# Mutating a nanobody against UPF0235 protein ENI85_08465

Target, UPF0235 protein ENI85_08465 from a Deltaproteobacteria bacterium: MTTSSRRILSTRLTVKVVPGASRDEIAGWLEESLKIRVVAPPEKGKANSAVEKLLAGALGLSRRAVRVVSGATSQRKTLEISGLSLDEIRSKLAV

Starting nanobody, numbered sequentially along the chain: QVQLQESGGGLVQAGGSLRLSCAASGNALSNNAAGWYRQAPGKEREFVAAIFLGDVTMYADSVKGRFTISRDNAKNTVYLQMNSLKPEDTAVYYCASNAGKYWGQGTQVTVSS

Co-folded model of the target and the binder:
Amino acid sequence: MTTSSRRILSTRLTVKVVPGASRDEIAGWLEESLKIRVVAPPEKGKANSAVEKLLAGALGLSRRAVRVVSGATSQRKTLEISGLSLDEIRSKLAV
Amino acid sequence: QVQLQESGGGLVQAGGSLRLSCAASGNALSNNAAGWYRQAPGKEREFVAAIFLGDVTMYADSVKGRFTISRDNAKNTVYLQMNSLKPEDTAVYYCASNAGKYWGQGTQVTVSS
């Protein structure tokens, strides 16, 4: 069975991550950056995995659609999000 | 079309608890972010809490630790559990969804000292 070629929409999003929090949550927007708190500690990629899982869940995407691509050891990280435009991301994270 | 209906407001003494409900017609809550705003007399409406897909949450600093937002997808309903209520929490509470596209009519919460 041949899979047809798909257009892969990819959006970069800057996040600021606070590890060691009491719960996983979105804390809000700071200009173009999304603030995120996670319970996971910062070491050994645990915070990165928690951020990917949290944001994939909040956006209704698979875990593979959200990946840290820069800033793996920094509070300020760049995520690559597949399948949504920036406008769609902002809409899904608005009430 | 989506309609949001709040319930569970009322009069309660400080330190008490209330649980607000927001029932929606259709699937608006299960497919979109939903949340609560409140407005006290003479003040601007302020954000209280949100629940996103995957049950990811966001809270205003003033309510964190006292309020809990949750969702029951089977009932197409979002809840706000309000504990340790203070007179400053007195307001009309509004349910909202879909980036502010849909709003309820509000339910009054009054916290007496």

Nothing was measured in a lab: every structure and outcome here was computed.

## A33P/T57A/G100I

A33P/T57A/G100I left the binder's predicted hold on the target tighter, and this mutant became the running best. In CDR1, Ala33 had only grazed the target, whereas Pro33 packed against target Lys92. In CDR2, Ala57 kept threonine's hydrogen bond to target Ile26, which used only backbone atoms. In CDR3, Ile100 lost glycine's backbone bond to target Val95, but binder Tyr37 and Asn98 gained bonds to the backbones of target Val95 and Ser91. The target's C-terminal end may have been better seated, though no single mutation can take the credit.

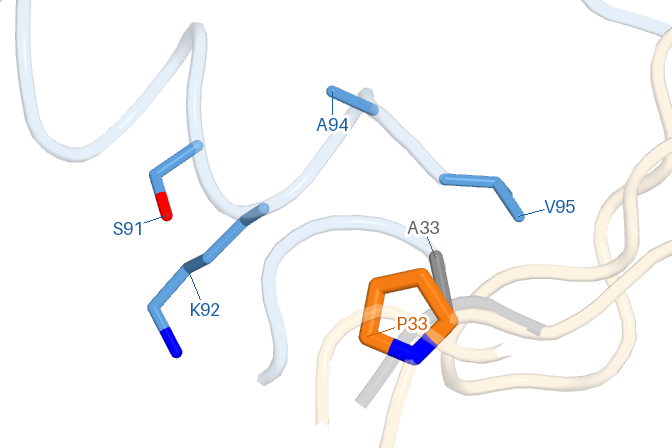
A33P, with the old side chain gray, the new one orange, and target Ser91, Lys92, Ala94 and Val95 blue. In every panel, a dashed line is a polar contact in that particular model; the discussion ignores those that don't recur across predictions.

## A50I/Y59L

Against the target, A50I/Y59L made for a far worse predicted binder, which the model could not place reliably. Both positions lie in CDR2, where Ala50 had touched target Val95 and Tyr59 had rested against the target's loop residue Arg23. Isoleucine may have crowded a space suited to a methyl group, though losing the tyrosine could also have mattered.

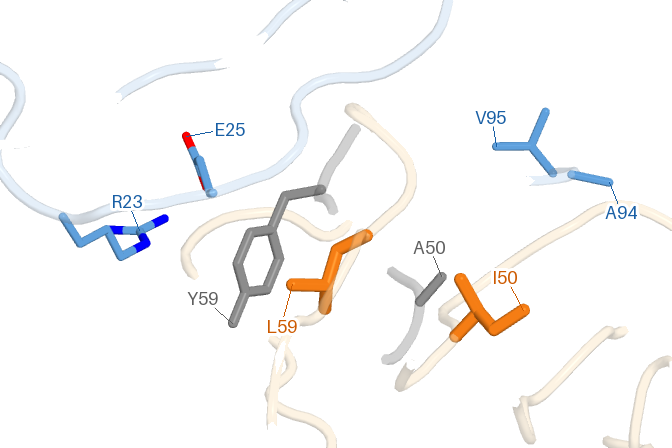
A50I/Y59L with target Arg23, Glu25, Ala94 and Val95.

## F52Y/V56G/Y59Q

Per the model, binding after F52Y/V56G/Y59Q moved sharply downward, leaving no dependable complex. The binder's Phe52 and Val56 in CDR2 had together covered a hydrophobic patch including target Ile26, Leu54, Ala58 and Leu93. Tyrosine brought a hydroxyl to that greasy surface and glycine removed a side chain from it, either of which could have been costly. Gln59 also replaced the ring beside target Arg23.

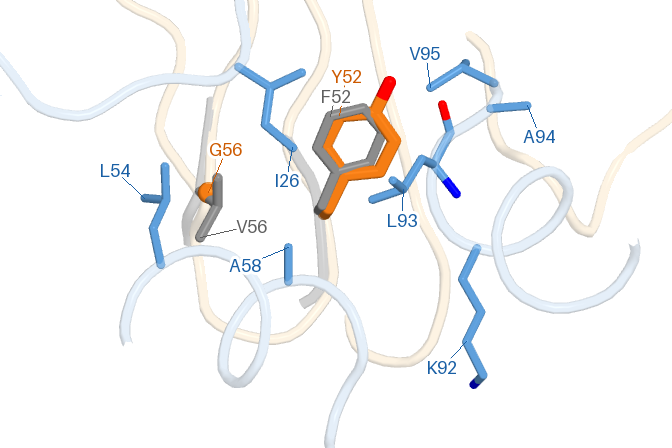
F52Y/V56G, laid onto the earlier pose, with target Ile26, Leu54, Ala58 and Leu93.

## G54N/V56S

Predicted affinity following G54N/V56S turned out much lower, and the binding mode became uncertain. Gly54 in CDR2 had just brushed Gly57 in a target helix, possibly leaving little room for asparagine. Serine at binder position 56 offered a small polar group where valine had supplied nonpolar packing.

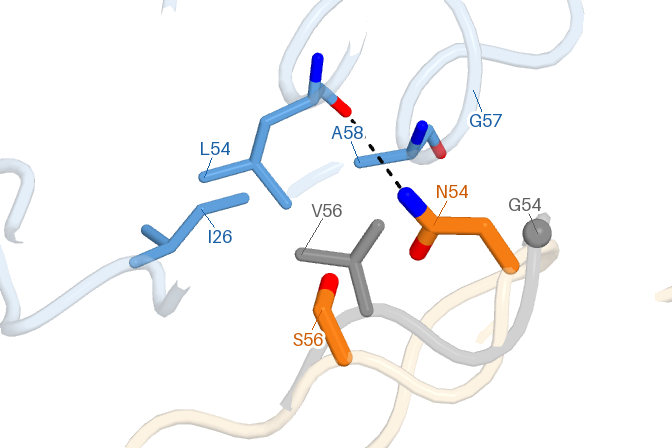
G54N/V56S with target Ile26, Leu54, Gly57 and Ala58.

## G54T/N98L

With G54T/N98L in place, the binder fell far below the running best in the prediction and had no trustworthy orientation. The side chain of binder Asn98 had hydrogen-bonded to the backbones of target Ser91 and Ala94, which leucine's cannot do. Threonine also put a branched side chain near target Gly57, so there were two plausible causes.

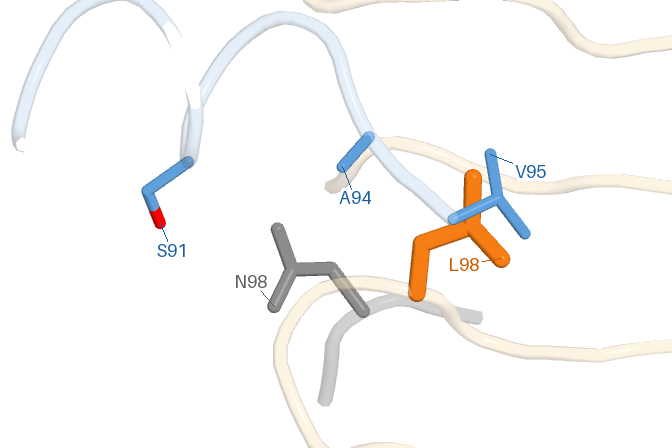
N98L, laid onto the earlier pose, with target Ser91, Ala94 and Val95.

## F52L/G54A/N98K

F52L/G54A/N98K left the modelled hold about as it was, and the mutations were not kept. Binder Leu52 retained target Ala58 and Leu93 but lost Ile26 and Ala94, while Ala54 packed against target Gly57. Lys98, another hydrogen-bond donor, preserved the bonds to target Ser91 and Ala94 and also touched Val95. Elsewhere, binder Pro33 came off target Lys92. Each replacement apparently preserved enough of the original chemistry, although gains could have masked losses.

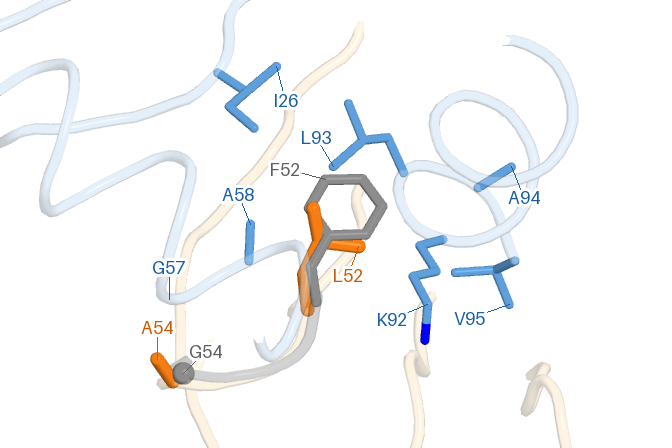
F52L/G54A with target Ile26, Gly57, Ala58 and Leu93.

## F52Q/G54T/Y59F

Against the target, F52Q/G54T/Y59F made for a much poorer binder in the model, without a credible docked structure. Glutamine put a polar amide where binder Phe52 had met hydrophobic residues, and Thr54 again added bulk near the target helix. Phe59 removed only a hydroxyl near target Arg23 and seems the mildest change, but it was not tested alone.

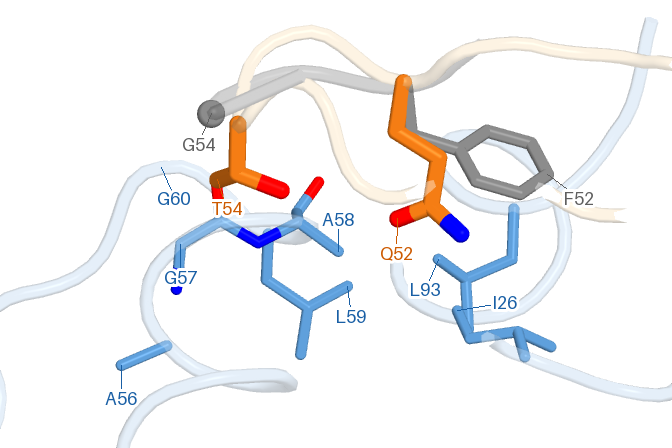
F52Q/G54T, laid onto the earlier pose, with target Ile26, Gly57, Ala58 and Leu93.

## F52M/Y59I

Per the model, binding after F52M/Y59I moved upward, and this mutant became the running best, carrying A33P/T57A/G100I with it. Flexible, nonpolar Met52 kept target Ala58 and Leu93 while giving up Ile26 and Ala94. Binder Ile59 left target Arg23, packed against Glu25, and hydrogen-bonded through its own backbone to Ile26 and Arg37.

Elsewhere, binder Phe47 reached target Val95, Met58 gained target Leu93 while losing Ala27, and Asp61 formed a salt bridge with target Lys35. Replacing the two aromatic rings may have let CDR2 settle closer to the target's strand, though their separate contributions are unknown.

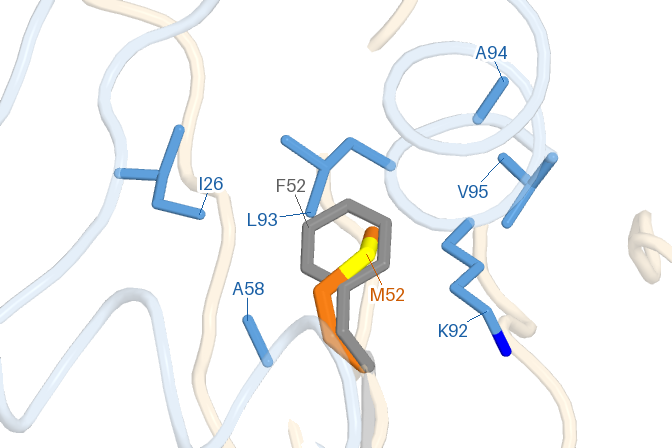
F52M with target Ile26, Ala58, Leu93 and Ala94.

## P33I/G54E

Computed affinity following P33I/G54E turned out far lower, and no convincing complex emerged. Isoleucine replaced the rigid proline that had lain against target Lys92, possibly reshaping CDR1. Glutamate brought both bulk and charge to the close approach with target Gly57.

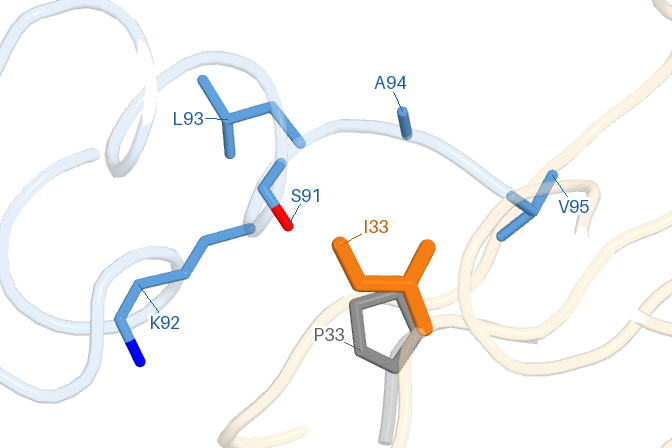
P33I, laid onto the earlier pose, with target Ser91, Lys92 and Leu93.

## V56L/N98W

With V56L/N98W in place, the binder was predicted to underperform the running best badly, and its position was unresolved. Leucine kept binder position 56 hydrophobic but was longer than the valine fitted against target Ile26, Leu54, Gly57 and Ala58. Tryptophan's large ring probably could not reproduce the bonds from binder Asn98 to the target backbone.

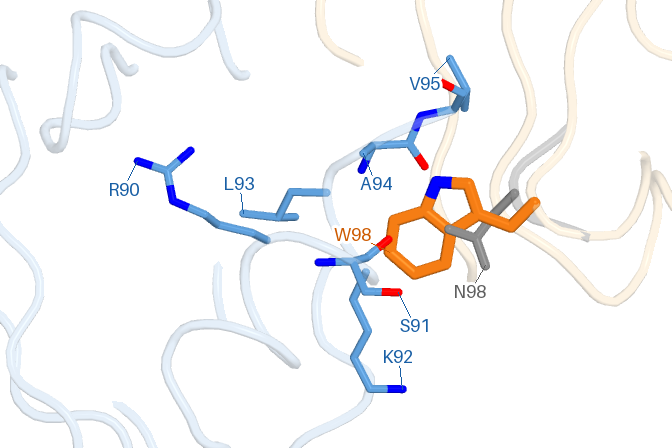
N98W, laid onto the earlier pose, with target Ser91, Ala94 and Val95.

## I59Y/N98G

I59Y/N98G left the predicted hold far looser. The restored binder Tyr59 only skimmed target Arg23 and lost isoleucine's contacts with Glu25, Ile26 and Arg37. Gly98 had no side chain to bond with target Ser91 and Ala94. Binder Ala57 also lost its backbone bond to target Ile26, and Phe47 and Met58 lost packing. Since tyrosine had served in earlier designs, the loss of Asn98 probably contributed.

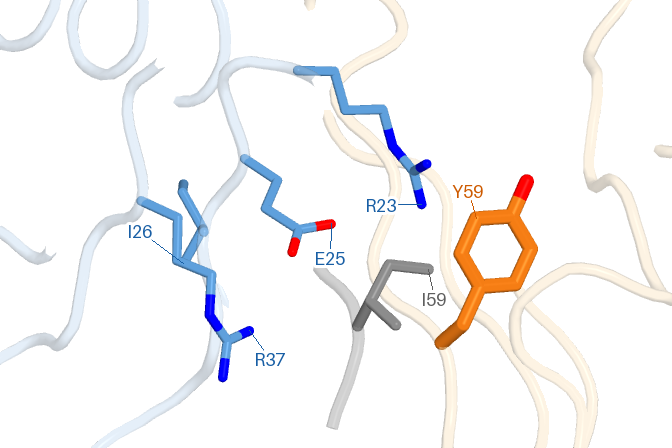
I59Y with target Arg23, Glu25, Ile26 and Arg37.

## L53A/G54V/A57N

Against the target, L53A/G54V/A57N made for a far weaker predicted binder, with no well-defined placement. Alanine shortened the CDR2 side chain that had packed against target Ala58, while valine added branching beside target Gly57. Binder position 57 had bonded through its backbone, so the earlier contacts suggest no clear effect for asparagine.

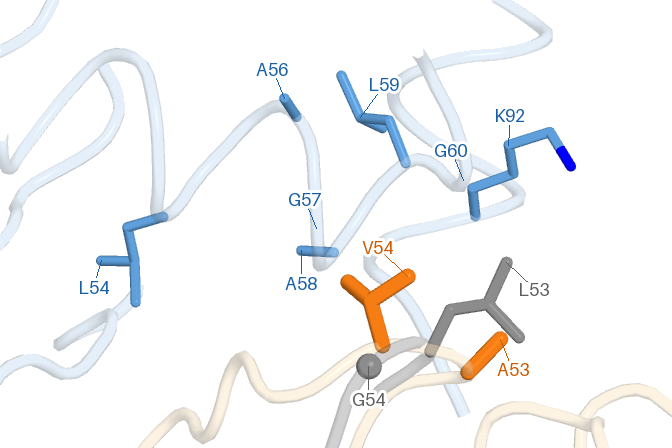
L53A/G54V, laid onto the earlier pose, with target Leu54, Gly57 and Ala58.

## M52V/V56Y

Per the model, binding after M52V/V56Y dropped steeply, and the docking was unreliable. Binder Val52 may have been too short to reach target Ala58 and Leu93, and Tyr56 too large for valine's place against the helix. Hydrophobic character alone did not seem sufficient here.

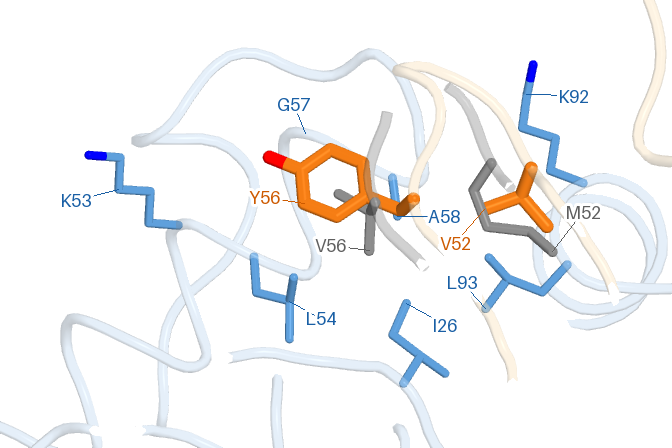
M52V/V56Y with target Ile26, Leu54, Ala58 and Leu93.

## M52R/M58L

Expected affinity following M52R/M58L turned out much lower, with no settled arrangement of the two proteins. Arginine brought a charge to binder position 52, which had faced nonpolar target Ala58 and Leu93. Leucine was a gentler change, but its branching may not have suited the space where binder Met58 had met target Ile26, Gly28 and Leu93.

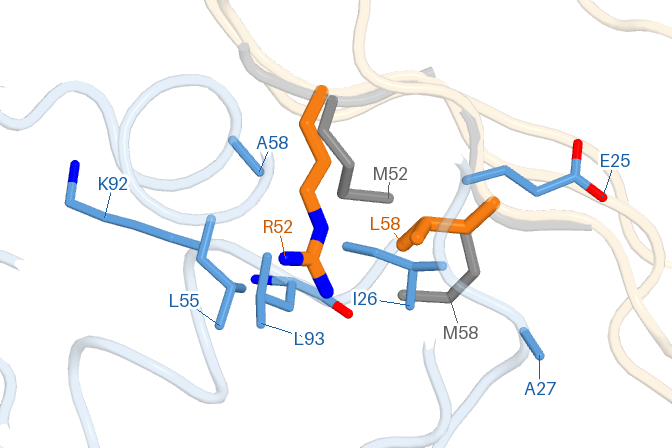
M52R/M58L, laid onto the earlier pose, with target Ile26, Ala58 and Leu93.

## G35V/S97T

With G35V/S97T in place, the binder trailed the running best by a wide margin in the model, which found no reliable fit. Gly35 in CDR1 and Ser97 in CDR3 had each made only glancing contact with target Val95, so lost contacts explain little. Larger side chains may have crowded that residue or disturbed the nanobody itself.

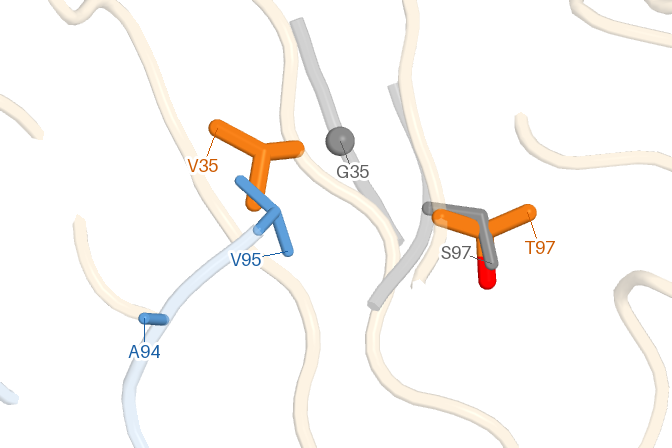
G35V/S97T, laid onto the earlier pose, with target Ala94 and Val95.

## L53D/G54S

L53D/G54S left the computed hold much looser and the complex poorly defined. Aspartate replaced binder Leu53's nonpolar contact with target Ala58 with a charge that had no obvious partner there. Ser54 was only a little larger than the alanine tolerated earlier, so aspartate seems the likelier cause, though this remains an inference.

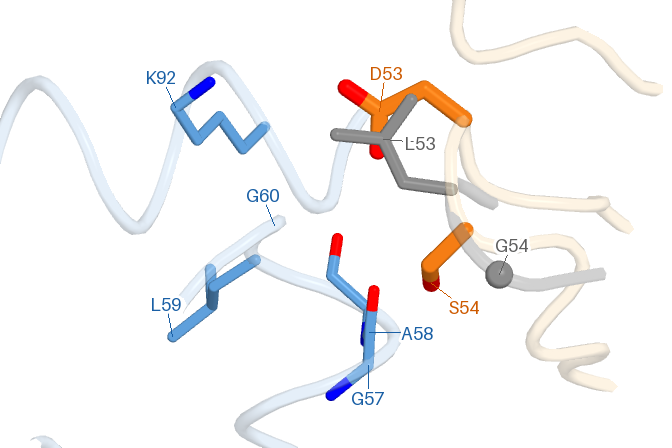
L53D/G54S, laid onto the earlier pose, with target Gly57, Ala58 and Leu59.

## S97L/N98H

Against the target, S97L/N98H made for a far worse modelled binder. Neither new CDR3 residue kept a steady target contact: the bonds to Ser91 and Ala94 disappeared, and binder Met58 also lost target Leu93. Histidine can donate hydrogen bonds, so its ring geometry, or displacement by the bulkier Leu97, may have been the obstacle.

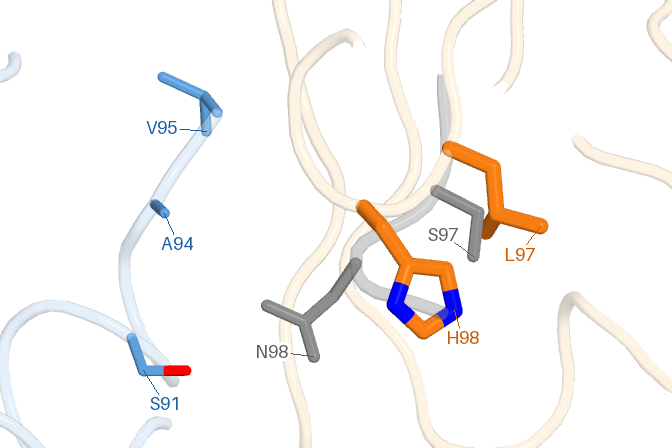
S97L/N98H with target Ser91, Ala94 and Val95.

## G35S/V56I

Per the model, binding after G35S/V56I moved far downward, with no believable binding mode. Serine added a small side chain near target Val95, and isoleucine added just one carbon against the target helix. Such modest changes suggest a close fit at one or both sites, but the contacts do not say which.

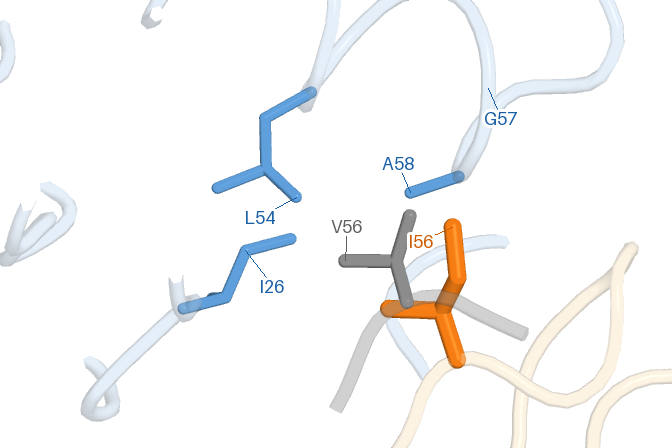
V56I with target Ile26, Leu54, Gly57 and Ala58.

## P33I/I59P/S97N

Predicted affinity following P33I/I59P/S97N turned out far lower, and the model could not locate the binder with confidence. Proline lacks a backbone NH, so at binder position 59 it probably disrupted bonding to the target's strands. Ile33 again replaced the proline beside target Lys92, and Asn97 added bulk near target Val95.

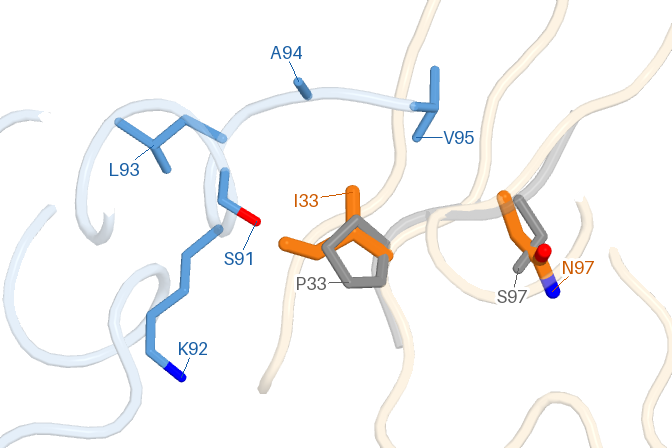
P33I/S97N, laid onto the earlier pose, with target Lys92, Ala94 and Val95.

## The final design

The best design overall was A33P/F52M/T57A/Y59I/G100I. Its interface was modelled with confidence, and its predicted binding was far better than the starting nanobody's.

Final sequence: QVQLQESGGGLVQAGGSLRLSCAASGNALSNNPAGWYRQAPGKEREFVAAIMLGDVAMIADSVKGRFTISRDNAKNTVYLQMNSLKPEDTAVYYCASNAIKYWGQGTQVTVSS

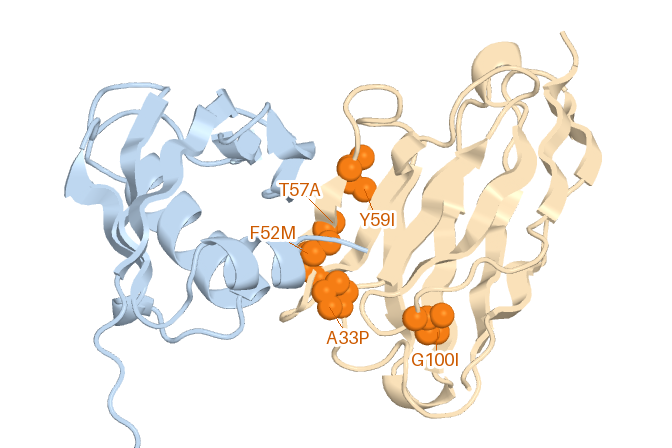
The final complex, with the target pale blue, the binder pale orange and side chains that differ from the start as orange spheres.

## What this target wants from a binder

The predictions favored well-fitted nonpolar side chains over target Ile26, Leu54, Ala58 and Leu93. On the binder, that meant methionine at 52 (phenylalanine and leucine also served), Leu53, Val56 and Met58, with only glycine or alanine at 54.

Along the target's strands, they favored backbone hydrogen bonds from binder Ala57 and Ile59, with Asp61 pairing with target Lys35 and Arg37. At the target's C-terminal end, they favored a donor at binder position 98, asparagine or lysine, to reach the Ser91 and Ala94 backbones. Binder Pro33 lay against target Lys92, while Tyr37, Phe47, Ala50 and Ala96 surrounded target Val95.

The predictions disfavored polar or charged groups at binder positions 52 and 53, every replacement tried for Val56, proline at 59, and added bulk at 35, 50 and 97. Because every mutant combined mutations, these preferences are inferred from patterns and were never isolated.